Scientist: What surface does this nanobody cover on its target, austinoid biosynthesis cluster protein S from Aspergillus?

Colleague: A mostly helical patch, with a short stretch of strand and some loop residues, where hydrophobic side chains mix with polar and charged ones. The structures and the direction of every binding change are computed, with no measurement to confirm them.

Scientist: Here are the sequences, numbered sequentially along each chain, without an antibody numbering scheme.

Target: MSIRERLLATVSRYIAAYNEFDPSAMKTVRTVSCLTHGIAPTCKFTQSVEEHTKHMMLSRGVFRSVNASIVDDGTTVVDEGSRKVVVKVKLRCETIVGPYENEAMFIMAMDEEGTLVDGIFQFLDTACFRQFQGRLEEAHVSRD

Starting binder: EVQLVESGGGLVQAGGSLRLSCVASGITFSGNENAWYRQPPGNERDWVATIWLEVKLYADSVKGRFTVSRDNAKNTLYLQMNSLEPEDTATYYCWDQNNRIWGQGTLVTVSS

The two are predicted to dock like this:
Amino acid sequence: MSIRERLLATVSRYIAAYNEFDPSAMKTVRTVSCLTHGIAPTCKFTQSVEEHTKHMMLSRGVFRSVNASIVDDGTTVVDEGSRKVVVKVKLRCETIVGPYENEAMFIMAMDEEGTLVDGIFQFLDTACFRQFQGRLEEAHVSRD
Amino acid sequence: EVQLVESGGGLVQAGGSLRLSCVASGITFSGNENAWYRQPPGNERDWVATIWLEVKLYADSVKGRFTVSRDNAKNTLYLQMNSLEPEDTATYYCWDQNNRIWGQGTLVTVSS
Repeated sequence: MSIRERLLATVSRYIAAYNEFDPSAMKTVRTVSCLTHGIAPTCKFTQSVEEHTKHMMLSRGVFRSVNASIVDDGTTVVDEGSRKVVVKVKLRCETIVGPYENEAMFIMAMDEEGTLVDGIFQFLDTACFRQFQGRLEEAHVSRD
Repeated sequence: EVQLVESGGGLVQAGGSLRLSCVASGITFSGNENAWYRQPPGNERDWVATIWLEVKLYADSVKGRFTVSRDNAKNTLYLQMNSLEPEDTATYYCWDQNNRIWGQGTLVTVSS
């Protein structure tokens, strides 16, 4: 298996684990030191594996299902030298306030073997996210 | 400059109530994951409650008594504390996970 094929297989396993929407599955595809970054200027974050696990638990209170798929529109980049893959990911979610869709660019860095994800950078459509957040607020889910 | 400033702490009798506030400047809470922690005298900082996108989680010791909330228009995180017990005596800290920033803390003392 070429290095390119190995890196793409690792991305595929990551997306499959993402779609299980289960912290145990997500731990099997990442290194213990993996950091997940949101890099959109109005929606920044950095999460360790443990912090991401807690975030997934929180997200189950809003998202009933998550479906992530790679968009193959010519934007995928594989850099074998740095063991990085850039993919566009379409997100389709069922939520407590109805459907939510978004798209994101994922920049994924792999470990030395190219078999585990060691870092993720995500840039999503923040206007789409803020509109969704507004739907949650209108439903008065956060009201005391 | 980025700051989280807690307020609303004080002395209260057991069974009483307090509402803590945490005002953020230099960052926006909206859409962020925010939490309250507390540090009892002479002890480590313990997790109390977390809020993200209208979802709330609580430590077992405070469930049913404490409510976390957020007013995005005021950029303010709240902790409503009811049925206070002496064991709730601590310095309470506001946390923004997205920017990894702590507030200065506000002291809550619950007398028996």

What does L53->V do in the binder's CDR2 loop?

Colleague: Predicted affinity decreases. Valine is shorter than leucine, but neither design has a reliable position on the target, so contacts can't explain the result. The start remains the baseline, the best design so far, on which each round builds.

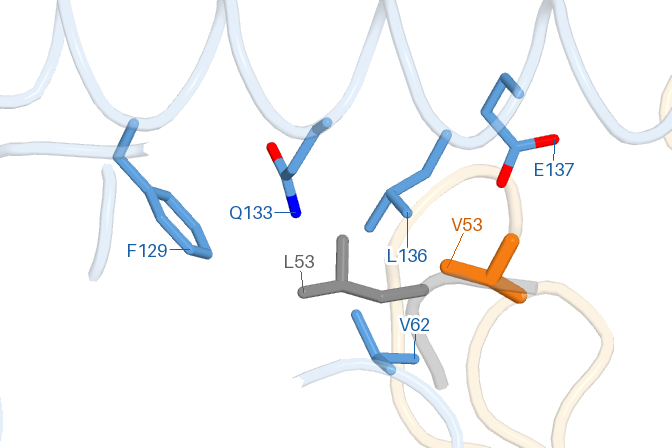
L53->V, with the old side chain gray, the new one orange, and target V62, F129, Q133, L136 and E137 blue. Throughout, dashed lines are the polar contacts of just the one model drawn; a bond that most other predictions lack is treated as absent in the text.

Scientist: And V55->L, in the same loop?

Colleague: It is predicted to impair binding, so valine stays. The binder's placement is still too uncertain to say why.

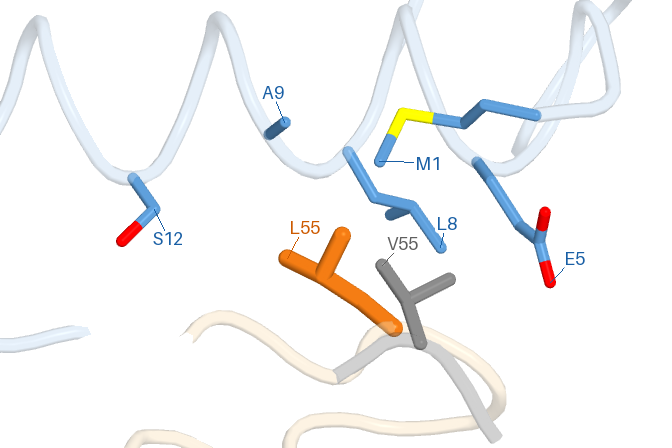
V55->L with target E5, L8 and A9, the old binder overlaid on the new pose.

Scientist: What about L53->Y/K56->L, both in CDR2?

Colleague: The modelled interaction gets weaker, and both are dropped. The pair adds an aromatic ring and removes a positive charge without producing a dependable arrangement.

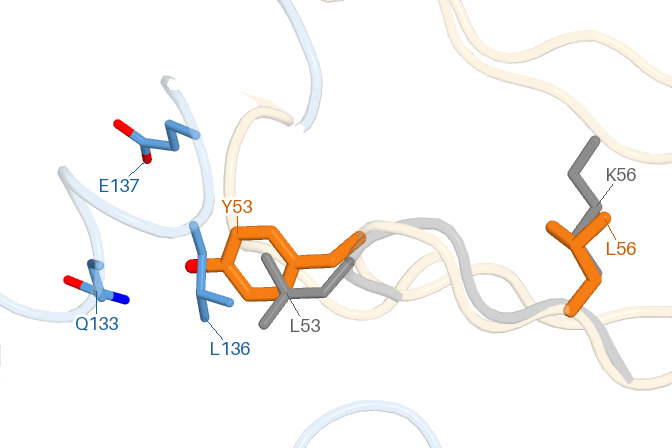
L53->Y/K56->L with target Q133, L136 and E137, the old binder overlaid on the new pose.

Scientist: How does S30->K/R100->G fare, in CDR1 and CDR3?

Colleague: Predicted affinity decreases, so the baseline stands. A positive charge effectively moves from CDR3 to CDR1, but there are no trustworthy contacts to interpret.

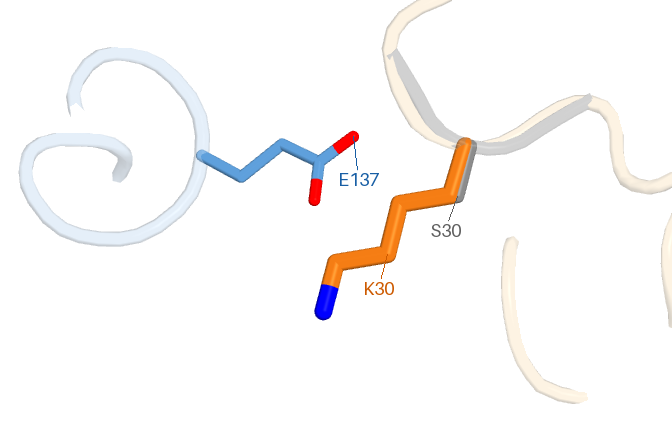
S30->K with target E137, the old binder overlaid on the new pose.

Scientist: And G31->I/N98->Q, in those same loops?

Colleague: That pair is also predicted to impair binding and is discarded. Both residues grow, and where the binder sits remains unresolved.

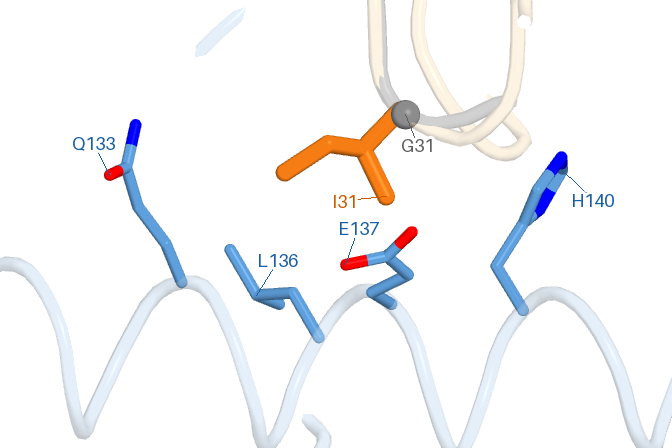
G31->I with target Q133, L136, E137 and H140, the old binder overlaid on the new pose.

Scientist: What happens with L57->M in CDR2?

Colleague: Predicted affinity increases, making this the baseline. The binder now has a credible position, with its M57 against target L58. Flexible methionine may fit more easily than branched leucine, though there are no reliable earlier contacts to compare.

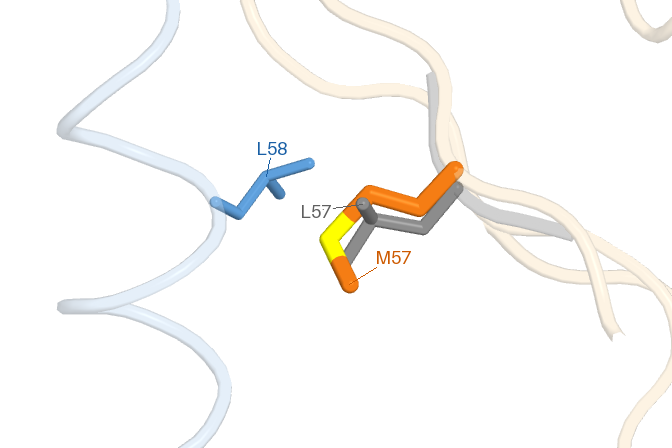
L57->M with target L58.

Scientist: What about L53->Y/N99->Q, in CDR2 and CDR3?

Colleague: The modelled interaction gets weaker, so neither is kept. Binder L53 rests against target F129, Q133 and L136, whereas tyrosine retains only L136. Binder position 99 makes no consistent contact either way.

Elsewhere, binder S30 loses its hydrogen bonds to target R130 and Q133, and binder W52 trades target F63 for V62. Binder W47 gains packing with target K54, and binder E54 a hydrogen bond to target H140. The bulky tyrosine may shift the interface, but this round doesn't isolate it.

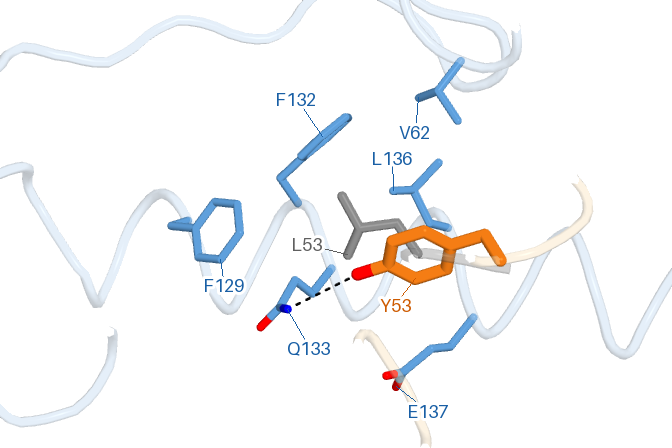
L53->Y with target F129, Q133, L136 and their neighbors.

Scientist: And S30->P/L53->K?

Colleague: Predicted affinity decreases sharply, and the baseline holds. Binder S30 had bonded to target R130 and Q133, and binder L53 had packed nearby, but the variant can't be placed reliably. Proline removes a hydroxyl and constrains the backbone, while lysine brings charge to a largely hydrophobic spot. Either could be responsible.

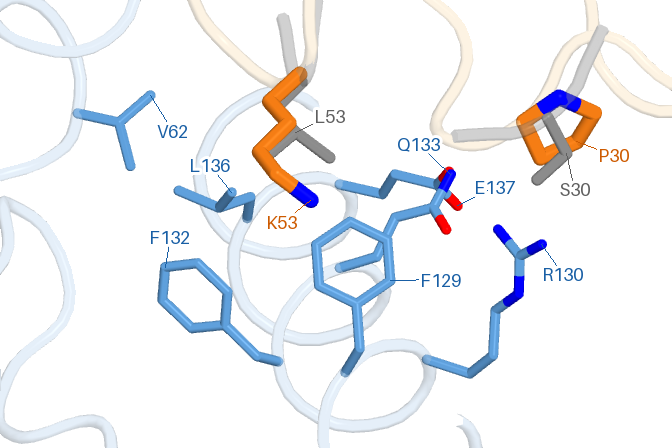
S30->P/L53->K with target F129, R130, Q133 and L136, the variant overlaid on the earlier pose.

Scientist: What does R100->N do in CDR3?

Colleague: It is predicted to impair binding, so arginine stays. Binder R100 forms a salt bridge with target E51, and with neutral asparagine the binder's placement becomes uncertain. That charge pair probably helps anchor the loop.

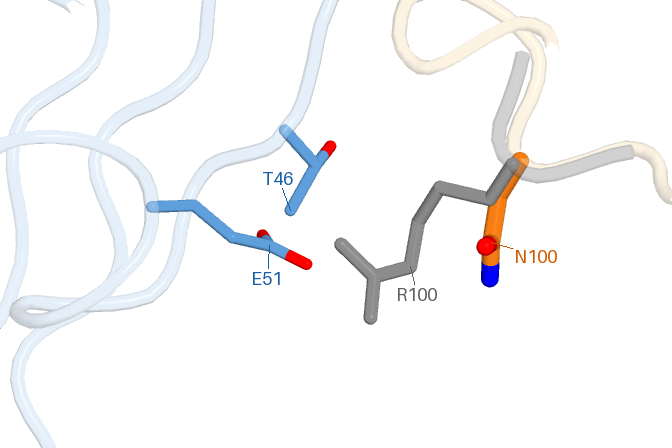
R100->N with target T46 and E51.

Scientist: How about E54->V in CDR2?

Colleague: The modelled interaction gets much stronger, and this becomes the baseline. The glutamate sat near target E137, negative beside negative. Valine instead nestles against target L136 and H140. Relieving the repulsion and adding nonpolar contact probably outweighs binder V55 losing its packing with target V62.

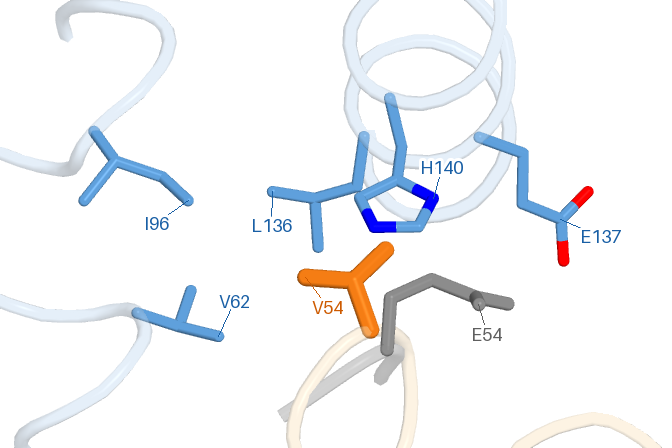
E54->V with target L136, E137, H140 and their neighbors.

Scientist: And G31->Y in CDR1?

Colleague: Predicted affinity decreases, so glycine remains. It only grazed target R130 and Q133, while tyrosine packs against both and hydrogen-bonds to R130. However, binder S30 loses its hydrogen bonds to those residues, and binder framework residue N72 loses its bond to target E137. The ring seems to displace more than it contributes.

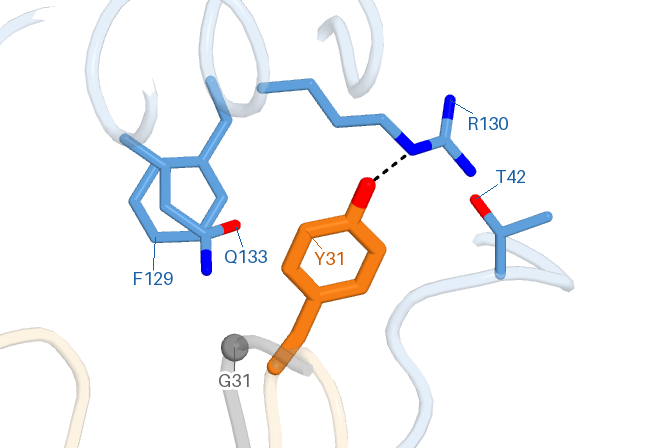
G31->Y with target T42, F129, R130 and Q133.

Scientist: What comes of M57->D/Y58->S in CDR2?

Colleague: The pair is predicted to improve binding and joins the baseline. Aspartate only brushes target L58, where methionine had packed, and binder position 58 has no lasting contact before or after. Binder V55 regains target V62, while binder T50 loses target L58. These contacts don't clearly explain the gain, and neither mutation can take the credit alone.

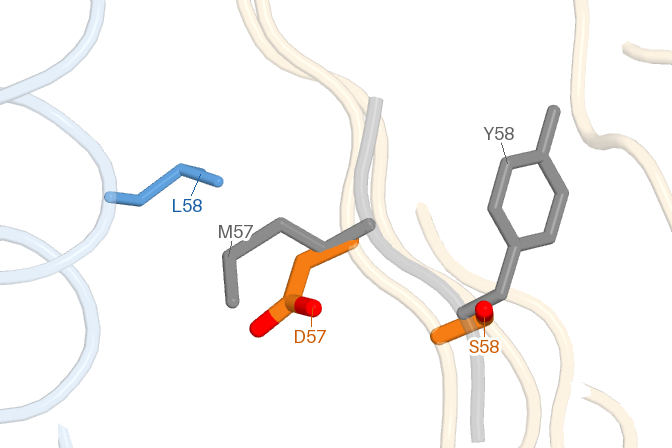
M57->D/Y58->S with target L58.

Scientist: What about S30->T in CDR1?

Colleague: The modelled interaction gets weaker, and serine is retained. Binder S30 makes a backbone hydrogen bond to target R130 and also bonds to Q133, whereas threonine hardly meets either. The hydroxyl is still there, so the added methyl may disturb the bonding geometry.

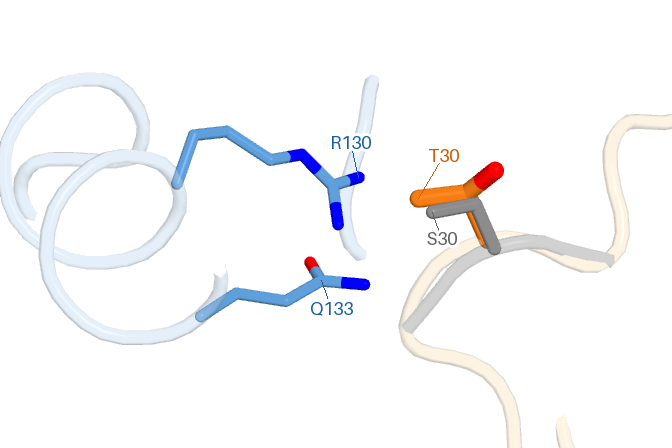
S30->T with target R130 and Q133.

Scientist: And W52->L in CDR2?

Colleague: There is a large decrease in predicted affinity, so tryptophan stays. Its rings span target H55, L58, S59 and F63, and leucine misses F63. Binder V55 also loses target L58 and V62, and binder Q97 loses its hydrogen bond to the target T46 backbone. New contacts, from binder L53 to target V62 and between the backbones of binder N98 and target T46, apparently don't compensate.

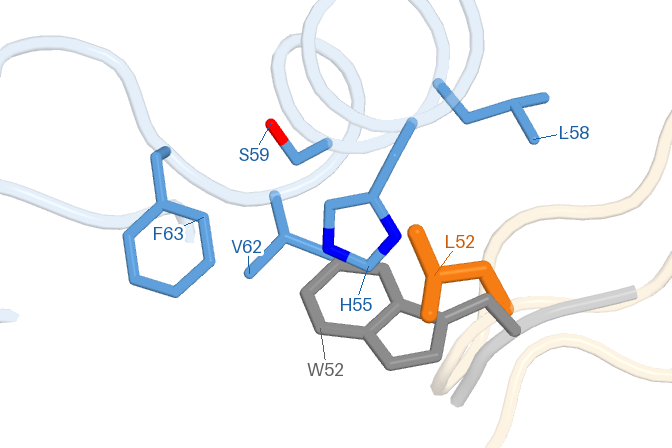
W52->L with target H55, L58, S59, V62 and F63.

Scientist: How does V54->F fare in that loop?

Colleague: It is predicted to impair binding and isn't kept. Phenylalanine preserves valine's packing with target L136 and H140 and adds E137, so lost contacts don't explain it. Perhaps the large ring crowds the site or shields that carboxylate from water.

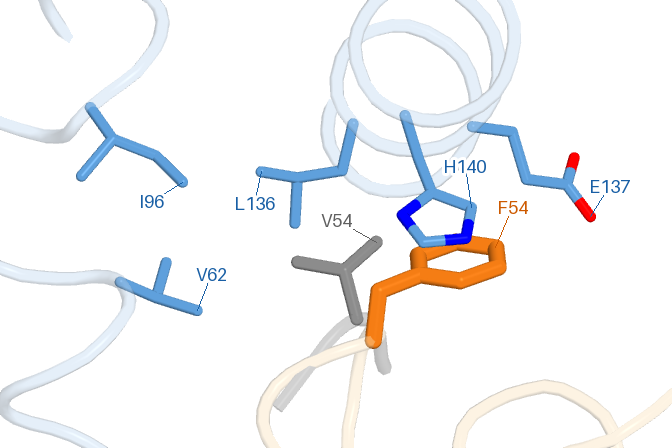
V54->F with target L136, E137, H140 and their neighbors.

Scientist: What does W52->Q do?

Colleague: The modelled interaction gets much weaker, leaving the baseline in place. Glutamine keeps target H55 and L58 but gives up S59 and F63, and binder V55 loses target V62. With both a nonpolar and a polar replacement faring badly, tryptophan's breadth is probably what matters.

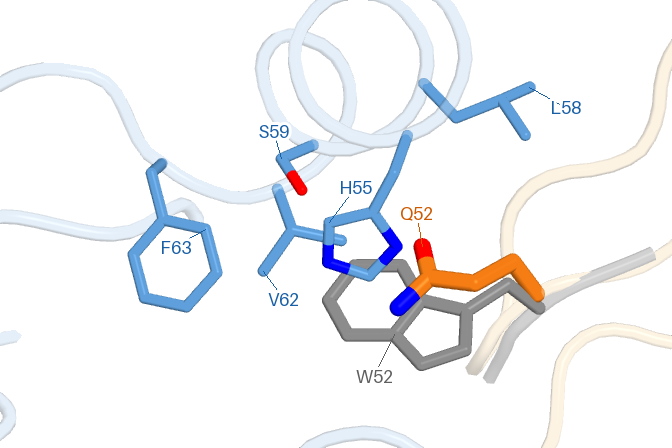
W52->Q with target H55, L58, S59, V62 and F63.

Scientist: And next door, L53->G?

Colleague: Predicted affinity decreases greatly, so leucine stays. Glycine has no side chain to replace its packing with target F129, Q133 and L136, and binder S30 loses its hydrogen bond to target Q133. Leucine likely both fills this site and steadies nearby contacts.

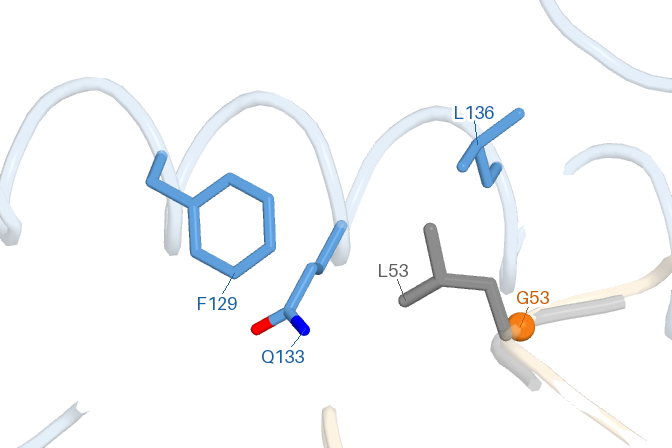
L53->G with target F129, Q133 and L136.

Scientist: Which design comes out best overall?

Colleague: The one carrying E54->V/L57->D/Y58->S, with position 57 having passed through methionine. Its predicted binding is far stronger than the start's, and its interface is modelled with confidence.

Final binder: EVQLVESGGGLVQAGGSLRLSCVASGITFSGNENAWYRQPPGNERDWVATIWLVVKDSADSVKGRFTVSRDNAKNTLYLQMNSLEPEDTATYYCWDQNNRIWGQGTLVTVSS

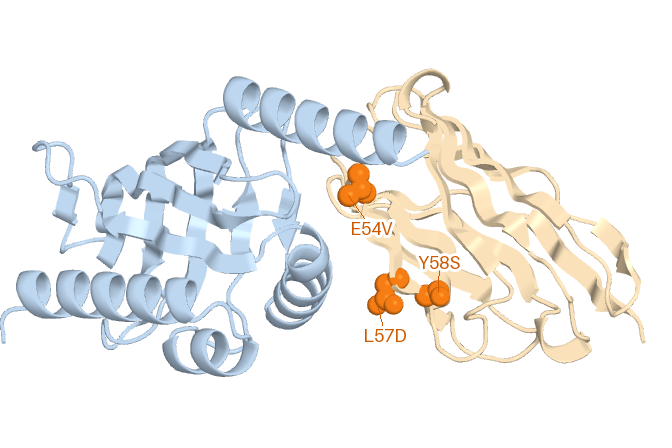
The final complex, with the target pale blue, the binder pale orange and side chains that differ from the start as orange spheres.

Scientist: So what does this target want from a binder?

Colleague: The predictions favor a hydrophobic CDR2 core. That means broad W52 over target H55, L58, S59 and F63, aliphatic L53 against target F129, Q133 and L136, compact V54 on target L136 and H140, and V55 against target L58, G61 and V62.

Polar contacts surround it. Small binder S30 bonds to target R130 and Q133, and positive binder R100 pairs with target E51. Binder E33, N72, Q97 and N98 add hydrogen bonds to target H55, E137, T46 and K44 respectively, though none is mutated alone. Binder D57 and S58 are favored together, for unclear reasons.

On the binder, the predictions argue against shrinking W52 or L53, placing a negative charge or a large ring at 54, enlarging S30 or G31, and removing the charge at 100.